Interviewer: What is the target, and where does the antibody sit?

Designer: It is an LGFP repeat-containing protein from Mycobacteroides. The modelled site spans helices, strands and loops, mixing aromatic patches with charged side chains. Structures and outcomes alike are computed rather than measured, with every verdict on binding drawn from a predicted interface score.

Interviewer: The target sequence is: MAKWNTLNDVQKKDLGAPYDNQKETLDRSGVYQQFDGGVLIYRNGEPVYFVWGKIRDTWNENQASQGKLGYPTADEVTESDGSFKSTFEHGTITFKVGDADAKVSLTN

The starting antibody Fv, numbered sequentially along each chain, is: VH: EVQLVQSGAEVKKPGASVKVSCKASGYNFTFSLLHWVRQAPGQGLEWIGGIYPRHRGPIYRRKFQGRVTMTADTSTSTVYMELSSLRSEDTAVYYCARLLAFSHSYWGQGTLVTVSS VL: DVQVTQSPSSLSASVGDRVTITCRSSQSVNPHLFGNTLSWYLHKPGKAPQLLIYEISNRASGVPDRFSGSGSGTDFTLTISSLQPEDFATYYCMQRRNSRLTFGQGTKVEIK

Backbone model:
């Protein structure tokens, strides 16, 4: 896995060790590997990104990479207000501390 | 080695609240989901909810929504479960657990909460 | 919420017997979705629950090969091929869907 091999020691400690083998997504359009709190995943030919926590849960409820949001296109960022945001092929998911649920925003 | 160490037994009256702590060590607390599970006398295991500590994002079983609050303190690697409006039916052993570790599960030692008048 | 029903609720068996416990869920298990699986636990009084089977059919670390799991969709089975005296316990299936867990009501196995 290319991204796993390029991670520095601090990033590896934050992710932990993988505890499952690499697997293809259902339609074979990508590859993923599970970690304790999330997943590293890429669409074939694209960079690897990490999806985790409340955002991963909401993404899964939307059929994950096979659903309306598609694959992640960046790692999660922390917004200036402290909320967390992940960007996908067809939208974003944002989680604000204190909210019950993450919020999906589809493009187009 | 992974360890989950819980706070001690509690005796409460109906209508009160209880807060149980669970201190985690030996693994990356930041990205782990921690669950709370209870067992009342003569009953089966019952999931209460869980929390992602870094997001501070709890997930509650619907039955407990409105009575349970789960929080995390990443600086001390500790999660808390607070159950309010206690009833005698809430008498149980409460466990914190890490259950997303595939070939392993890790459980705290359990905290007996007794609700009696 | 997902509903998970075990059968039977209890049973009595002799050492050496083959024991089968079934688990039915209101929601299909899709092993291709992240965090979507079914596990089996053993629970004895005064001890924390012990993982037996994860991801439907994989034995957890240190679990004897007399324990096996199988199933798909909504129907799953735990089999103990030759019951031993230390196997008296209550057994639970647990479905994980995302971060949400659902335990079956349990099956108490008593040795005659």
């Amino acid at each position: 896995m290319a991204k796993w091999n390029t991670l520095n020691d601090v990033q590896k400690k934050d992710l932990g060790a993988p505890y499952d083998n690499q697997k293809e997504t259902l339609d074979r359009s990508g590859v993923y590997q599970q970690f304790d709190g999330g997943v590293l995943i890429y669409r074939n030919g694209e960079p690897v990104y990490f999806v985790w926590g409340k955002i991963r849960d909401t993404w899964n409820e939307n059929q994950a990479s096979q659903g309306k949001l598609g694959y992640p296109t960046a790692d999660e960022v922390t917004e200036s207000d402290g909320s967390f945001k992940s960007t996908f092929e067809h939208g974003t998911i944002t989680f604000k501390v204190g909210d019950a649920d993450a919020k999906v925003s589809l493009t187009n | 080695e992974v360890q989950l160490v819980q706070s001690g037994a509690e005796v409460k009256k109906p209508g009160a609240s209880v807060k149980v702590s669970c201190k985690a060590s030996g693994y990356n607390f930041t990205f782990s989901l921690l669950h709370w599970v209870r067992q009342a006398p003569g009953q089966g295991l019952e999931w209460i909810g869980g929390i992602y500590p870094r997001h501070r994002g709890p997930i509650y079983r619907r039955k407990f929504q409105g009575r349970v609050t789960m929080t995390a303190d990443t600086s001390t690697s500790t999660v808390y479960m607070e159950l309010s409006s206690l009833r005698s039916e809430d008498t149980a052993v409460y466990y914190c657990a890490r259950l997303l570790a595939f070939s392993h599960s890790y459980w705290g030692q359990g905290t007996l909460v007794t609700v009696s008048s | 919420d997902v509903q998970v029903t075990q059968s039977p609720s209890s049973l009595s068996a002799s050492v050496g017997d083959r024991v089968t416990i079934t688990c039915r869920s209101s929601q299909s298990v899709n092993p291709h979705l992240f965090g979507n699986t079914l596990s089996w636990y053993l629970h004895k009084p005064g001890k924390a629950p012990q993982l037996l089977i994860y991801e439907i059919s994989n034995r957890a670390s240190g679990v004897p090969d007399r324990f096996s799991g199988s199933g798909s969709g909504t129907d799953f089975t735990l089999t103990i091929s030759s019951l031993q005296p230390e196997d008296f316990a209550t057994y639970y299936c647990m479905q994980r869907r995302n971060s949400r867990l659902t335990f079956g009501q349990g099956t108490k196995v008593e040795i005659k």

How do heavy-chain Phe31→Ile, His55→Gln and Phe102→Leu fare together?

Designer: They tie with the start, which remains the current lead. Ile31 keeps target Asp14 and Trp52 but trades Phe50 for Gly37. Gln55 loses the hydrogen bond to target Glu76 while preserving the aromatic contacts and the bond to Lys54's backbone. Leu102 still covers target Tyr19 and Asp20, so the replacements seem to do similar jobs.

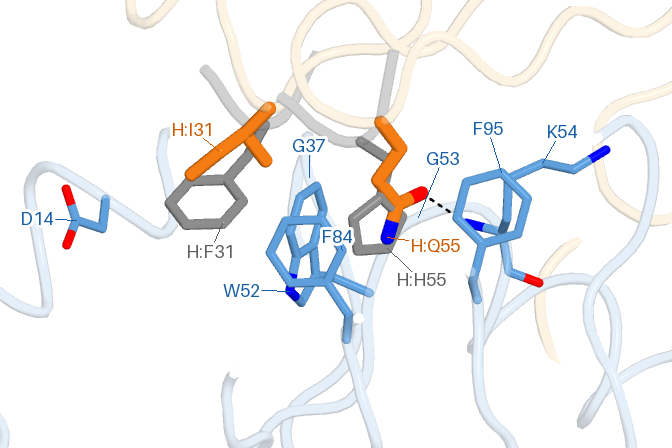
Heavy-chain His55→Gln and Phe31→Ile near target Trp52, Lys54 and Phe84, with old side chains gray, new ones orange and target residues blue. The close-ups each come from a single predicted structure, whose polar contacts are dashed; the discussion ignores those that don't recur across predictions.

Interviewer: What about heavy-chain Asn28→Asp with light-chain Phe34→Pro?

Designer: The score is about level. Asp28 gives up hydrogen bonds to the target backbone at Lys13 and Asp14. Pro34 sheds the ring's packing against target residues including Tyr32, Val39 and Trp59, but keeps a backbone hydrogen bond to Asn60. That ring appears dispensable.

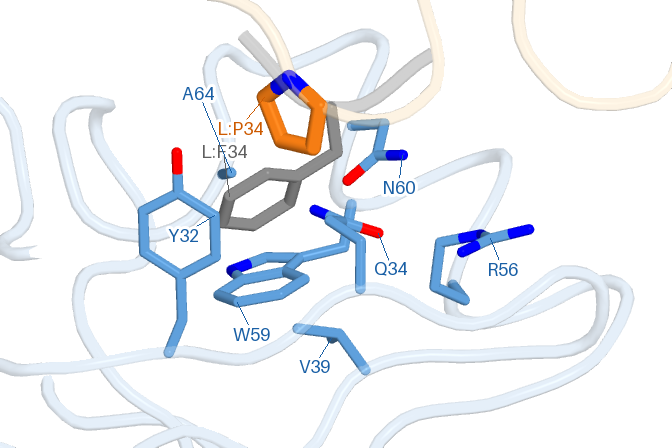
Light-chain Phe34→Pro beside target Tyr32, Val39, Trp59 and Asn60.

Interviewer: And heavy-chain Arg54→Tyr with Pro58→Ala?

Designer: This candidate is comparable to the current lead. Position 54 exchanges a salt bridge to target Glu76 and contact with Trp52 for packing against Phe84. Position 58 bonds to target Lys54 through its backbone, which alanine also supplies.

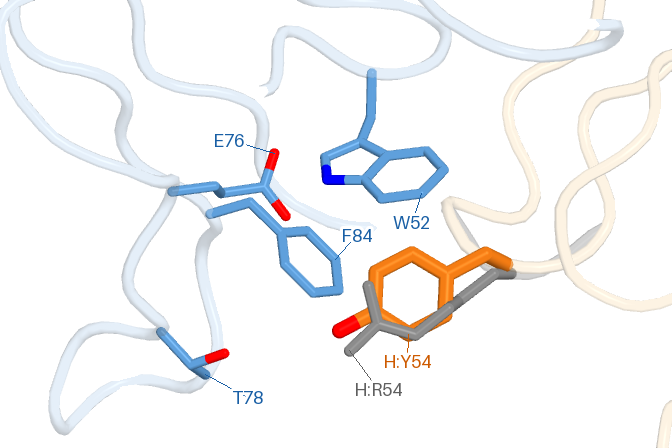
Heavy-chain Arg54→Tyr near target Trp52, Glu76 and Phe84.

Interviewer: What comes of light-chain Glu55→Phe and Asn98→Tyr?

Designer: The pair is inferior by the score. Phe55 removes a negative charge near target Asp20 but makes little contact. Tyr98 lies against target Asp57, Asn60 and Glu61 without asparagine's hydrogen bonds, and heavy-chain Arg54 loses its salt bridge. The missing bonds may matter, though neither change is isolated.

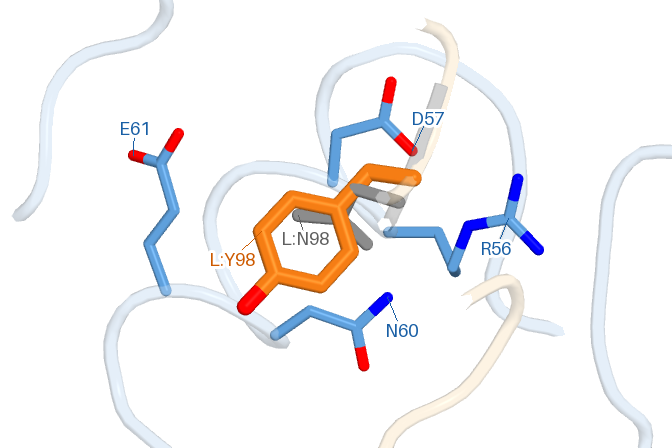
Light-chain Asn98→Tyr beside target Asp57, Asn60 and Glu61.

Interviewer: How about heavy-chain Asn28→Met and Phe102→Met, plus light-chain Ser99→Thr?

Designer: They leave the score essentially unchanged. Met28 touches target Asp14 without the old hydrogen bonds, while Met102 adds contact with target Pro18 and a backbone bond to Tyr19. Thr99, with a hydroxyl like serine's, preserves the bond to target Asp57.

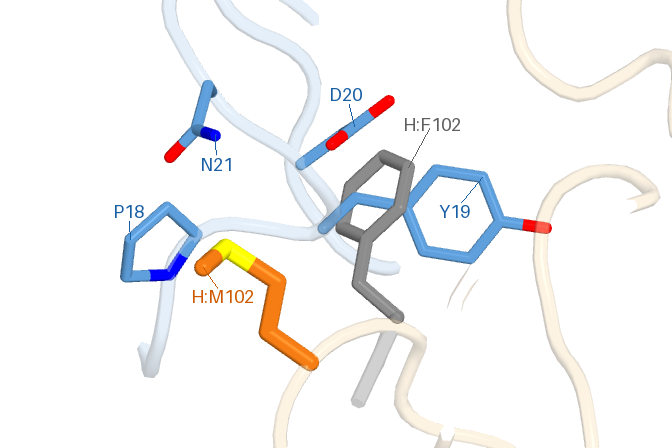
Heavy-chain Phe102→Met near target Pro18, Tyr19 and Asp20, with the old binder laid onto the new pose.

Interviewer: Take heavy-chain Tyr52→Phe and Leu100→Pro, with light-chain Phe34→Pro.

Designer: That is a tie. Lacking the hydroxyl, Phe52 loses hydrogen bonds to target Arg56 and Asp57, yet stays against Gly53 and Lys54. Pro100 rests on target Tyr19, which leucine only grazes. Light-chain Pro34 covers less surface than phenylalanine but keeps its backbone bond.

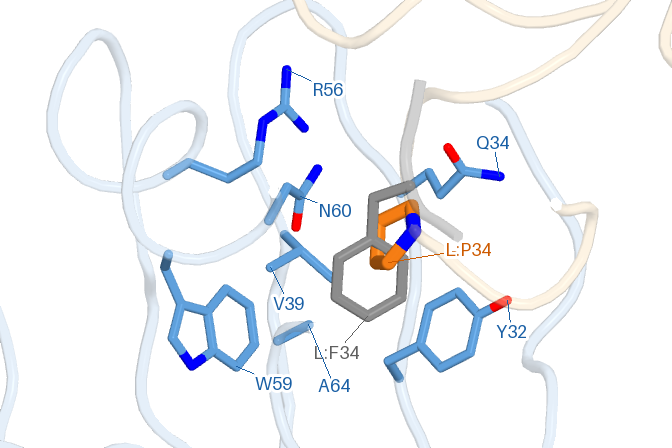
Light-chain Phe34→Pro with target Tyr32, Val39 and Asn60.

Interviewer: What do heavy-chain Ile59→Leu and Phe102→Tyr do?

Designer: They make no clear difference. Leu59 loosens the contact with target Lys54, and Tyr102 keeps target Tyr19 but leaves Asp20. Heavy-chain Arg54's salt bridge also disappears, suggesting that these lost contacts are not essential.

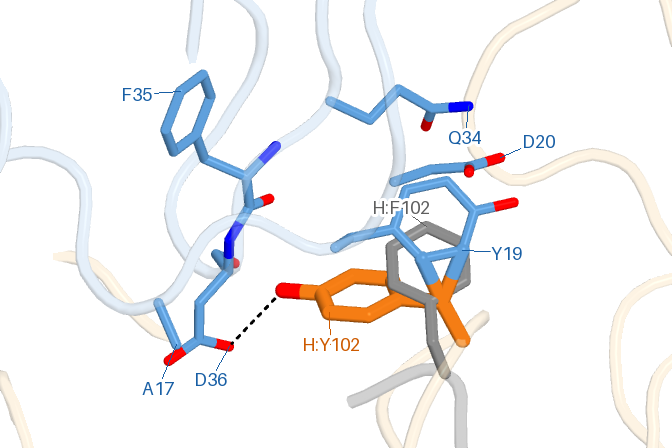
Heavy-chain Phe102→Tyr near target Tyr19 and Asp20.

Interviewer: And heavy-chain Phe31→Asp with Arg54→Val?

Designer: By the score, this candidate is inferior. Asp31 abandons the packing against target Phe50 and Trp52, and Val54 holds neither target Trp52 nor Glu76. A carboxylate plausibly suits this aromatic patch poorly, especially near target Asp14, but either change could contribute.

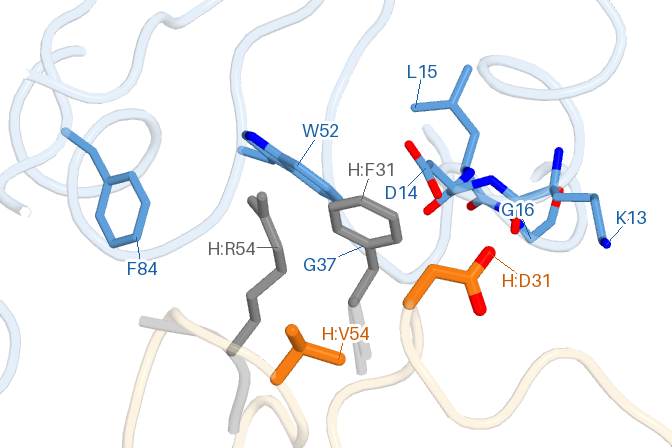
Heavy-chain Phe31→Asp and Arg54→Val near target Asp14, Trp52 and Phe84.

Interviewer: What about light-chain His32→Phe and Leu38→Phe?

Designer: They are on a par with the start, still the current lead. Either ring at position 32 leans on target Leu26, and position 38 makes no lasting target contact before or after.

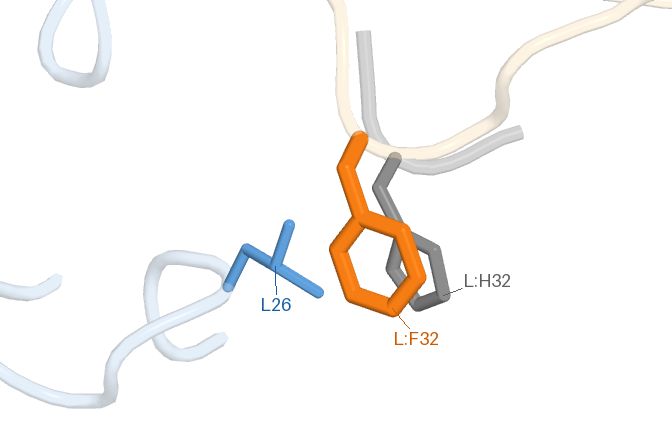
Light-chain His32→Phe beside target Leu26.

Interviewer: How does heavy-chain Leu100→Pro fare with light-chain Phe34→Ile?

Designer: It is superior by the score, and both changes carry forward into the current lead. Ile34 sits against target Tyr32, Gln34 and Asn60, giving up the ring's wider reach. Pro100, like leucine, only brushes target Tyr19 and Asp36. Heavy-chain Asn28 loses its hydrogen bonds, so the contacts offer no clear explanation for the gain.

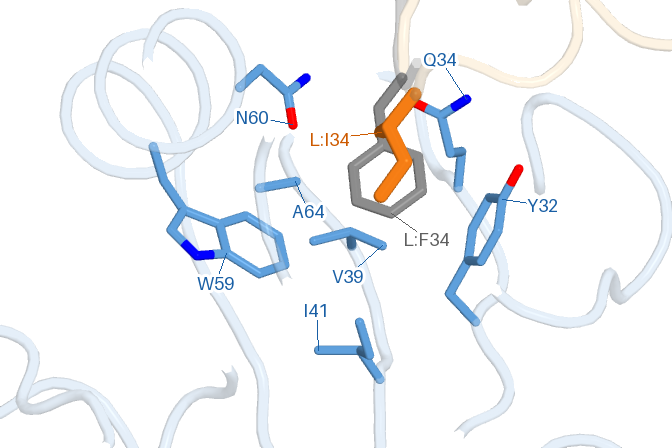
Light-chain Phe34→Ile among target Tyr32, Gln34 and Asn60.

Interviewer: Consider heavy-chain Phe31→His with light-chain Ile34→Gln and Ser99→Tyr.

Designer: The result is far inferior by the score. In the current lead, Phe31 meets target Trp52, Ile34 meets target Tyr32, and Ser99 bonds to target Asp57. The candidate cannot be placed reliably, so its contacts are unknown. Added polarity at the packing positions or bulk at 99 could be responsible.

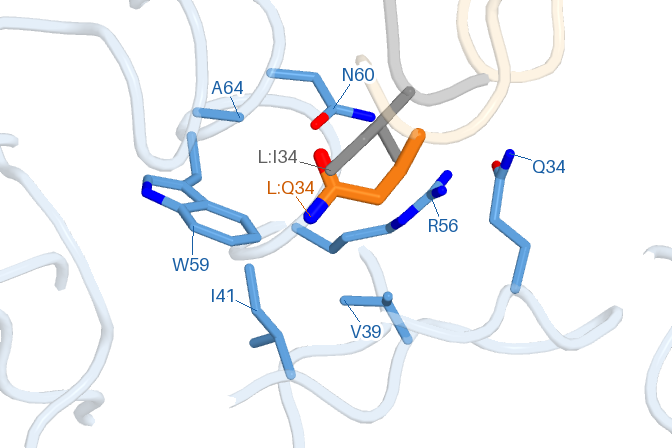
Light-chain Ile34→Gln with target Gln34, Val39, Trp59 and Asn60.

Interviewer: What happens with heavy-chain Asn28→Ser and Ser32→Leu?

Designer: The score marks them as inferior. Ser28 replaces packing against target Asp14 with a hydrogen bond. Leu32 presses on target Asp36, which serine only skims. Crowding a carboxylate with a hydrophobic group may be costly, although the pairing leaves that uncertain.

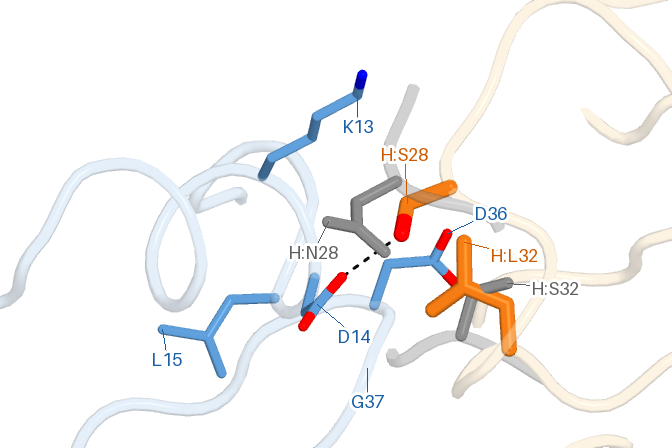
Heavy-chain Asn28→Ser and Ser32→Leu near target Lys13, Asp14 and Asp36.

Interviewer: And heavy-chain Pro53→Val and Pro100→Leu, with light-chain Ile34→Ala?

Designer: This candidate is superior by the score and becomes the current lead, with all three changes kept. Val53 grazes target Trp52, where proline has no stable contact, and the restored Leu100 now rests against target Asp36. Ala34 keeps target Tyr32 and Gln34 and regains the backbone bond to Asn60. Heavy-chain Leu33 gains a backbone bond to target Asp36, and heavy-chain Tyr52 reaches target Trp52. Removing prolines may let the loops settle differently, but no single change earns the credit.

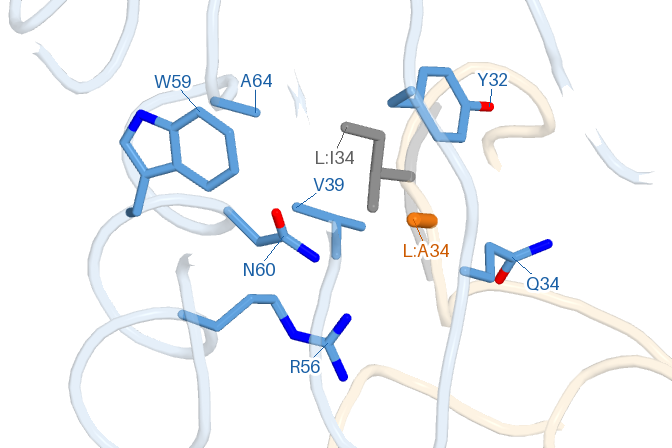
Light-chain Ile34→Ala beside target Tyr32, Gln34 and Asn60.

Interviewer: How do heavy-chain Phe31→Leu and His55→Met compare?

Designer: They are inferior to the current lead by the score. Leu31 retains target Phe50 and Trp52. Met55 keeps target Phe84 and Phe95 but loses Trp52 and the hydrogen bonds to Glu76 and Lys54's backbone. Since glutamine preserves that backbone bond and the tryptophan contact in a tied candidate, those losses are plausible causes.

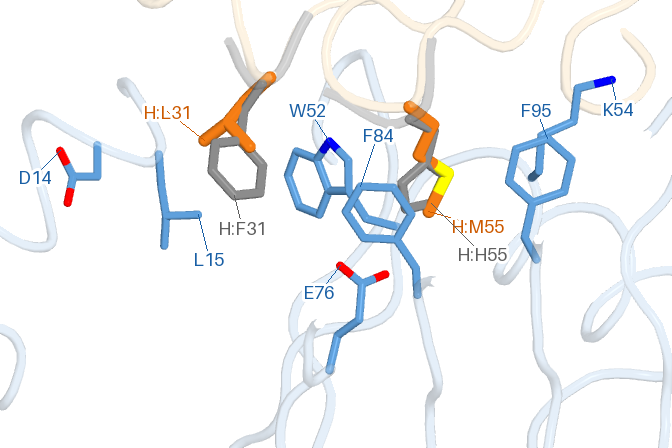
Heavy-chain His55→Met and Phe31→Leu near target Trp52, Lys54, Glu76 and Phe95.

Interviewer: What about heavy-chain Ser32→Asp and Gly57→Ser, with light-chain Asn98→Gln?

Designer: That combination is inferior by the score. Asp32 brings a negative charge close to target Asp36, and the pose shifts. Ser57 gains packing against target Phe95, while Gln98 keeps target Asn60 but leaves Asp57. Charge repulsion is a reasonable suspect, though it is not isolated.

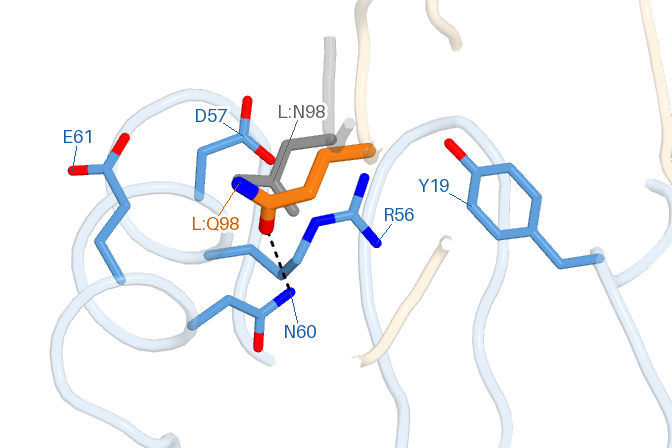
Light-chain Asn98→Gln beside target Asp57 and Asn60.

Interviewer: Which design ranks highest overall?

Designer: The one carrying heavy-chain Pro53→Val and light-chain Phe34→Ala, with heavy-chain Leu100 back as it begins. It is far superior to the start by the score, and its interface is predicted with confidence.

Its sequence is: VH: EVQLVQSGAEVKKPGASVKVSCKASGYNFTFSLLHWVRQAPGQGLEWIGGIYVRHRGPIYRRKFQGRVTMTADTSTSTVYMELSSLRSEDTAVYYCARLLAFSHSYWGQGTLVTVSS VL: DVQVTQSPSSLSASVGDRVTITCRSSQSVNPHLAGNTLSWYLHKPGKAPQLLIYEISNRASGVPDRFSGSGSGTDFTLTISSLQPEDFATYYCMQRRNSRLTFGQGTKVEIK

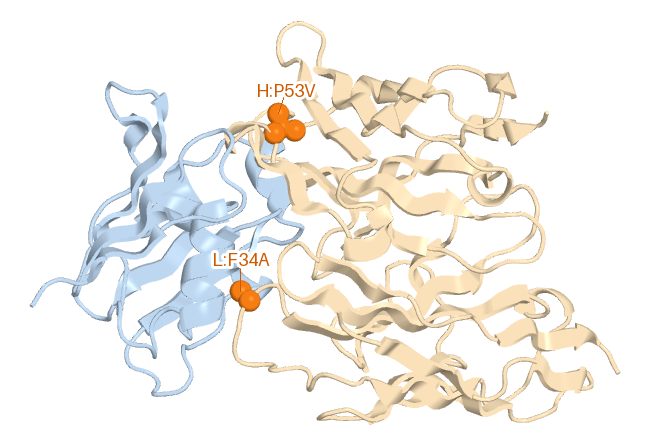
The whole final complex, with the target pale blue, the binder pale orange and side chains differing from the start as orange spheres.

Interviewer: So what does this target want from a binder?

Designer: The predictions favor packing around target Trp52, supplied by heavy-chain Phe31, Tyr52, Arg54 and His55. They suggest a hydrophobic side chain at 31, a ring at 52, and one at 55 that both packs and hydrogen-bonds to target Lys54's backbone. Near target Asp36, they favor a small, neutral heavy-chain Ser32, with heavy-chain Arg98 providing the opposite charge.

On the light chain, alanine suffices at 34, favored alongside heavy-chain Val53 and Leu100. Compact, polar light-chain Asn98 and Ser99 suit target Asn60 and Asp57.

Because the changes come in groups, the warnings are inferences. The predictions disfavor polar replacements at heavy-chain 31, bulk or negative charge at heavy-chain 32, losing the hydrogen bonds of heavy-chain 55 altogether, and large rings at light-chain 98 or 99.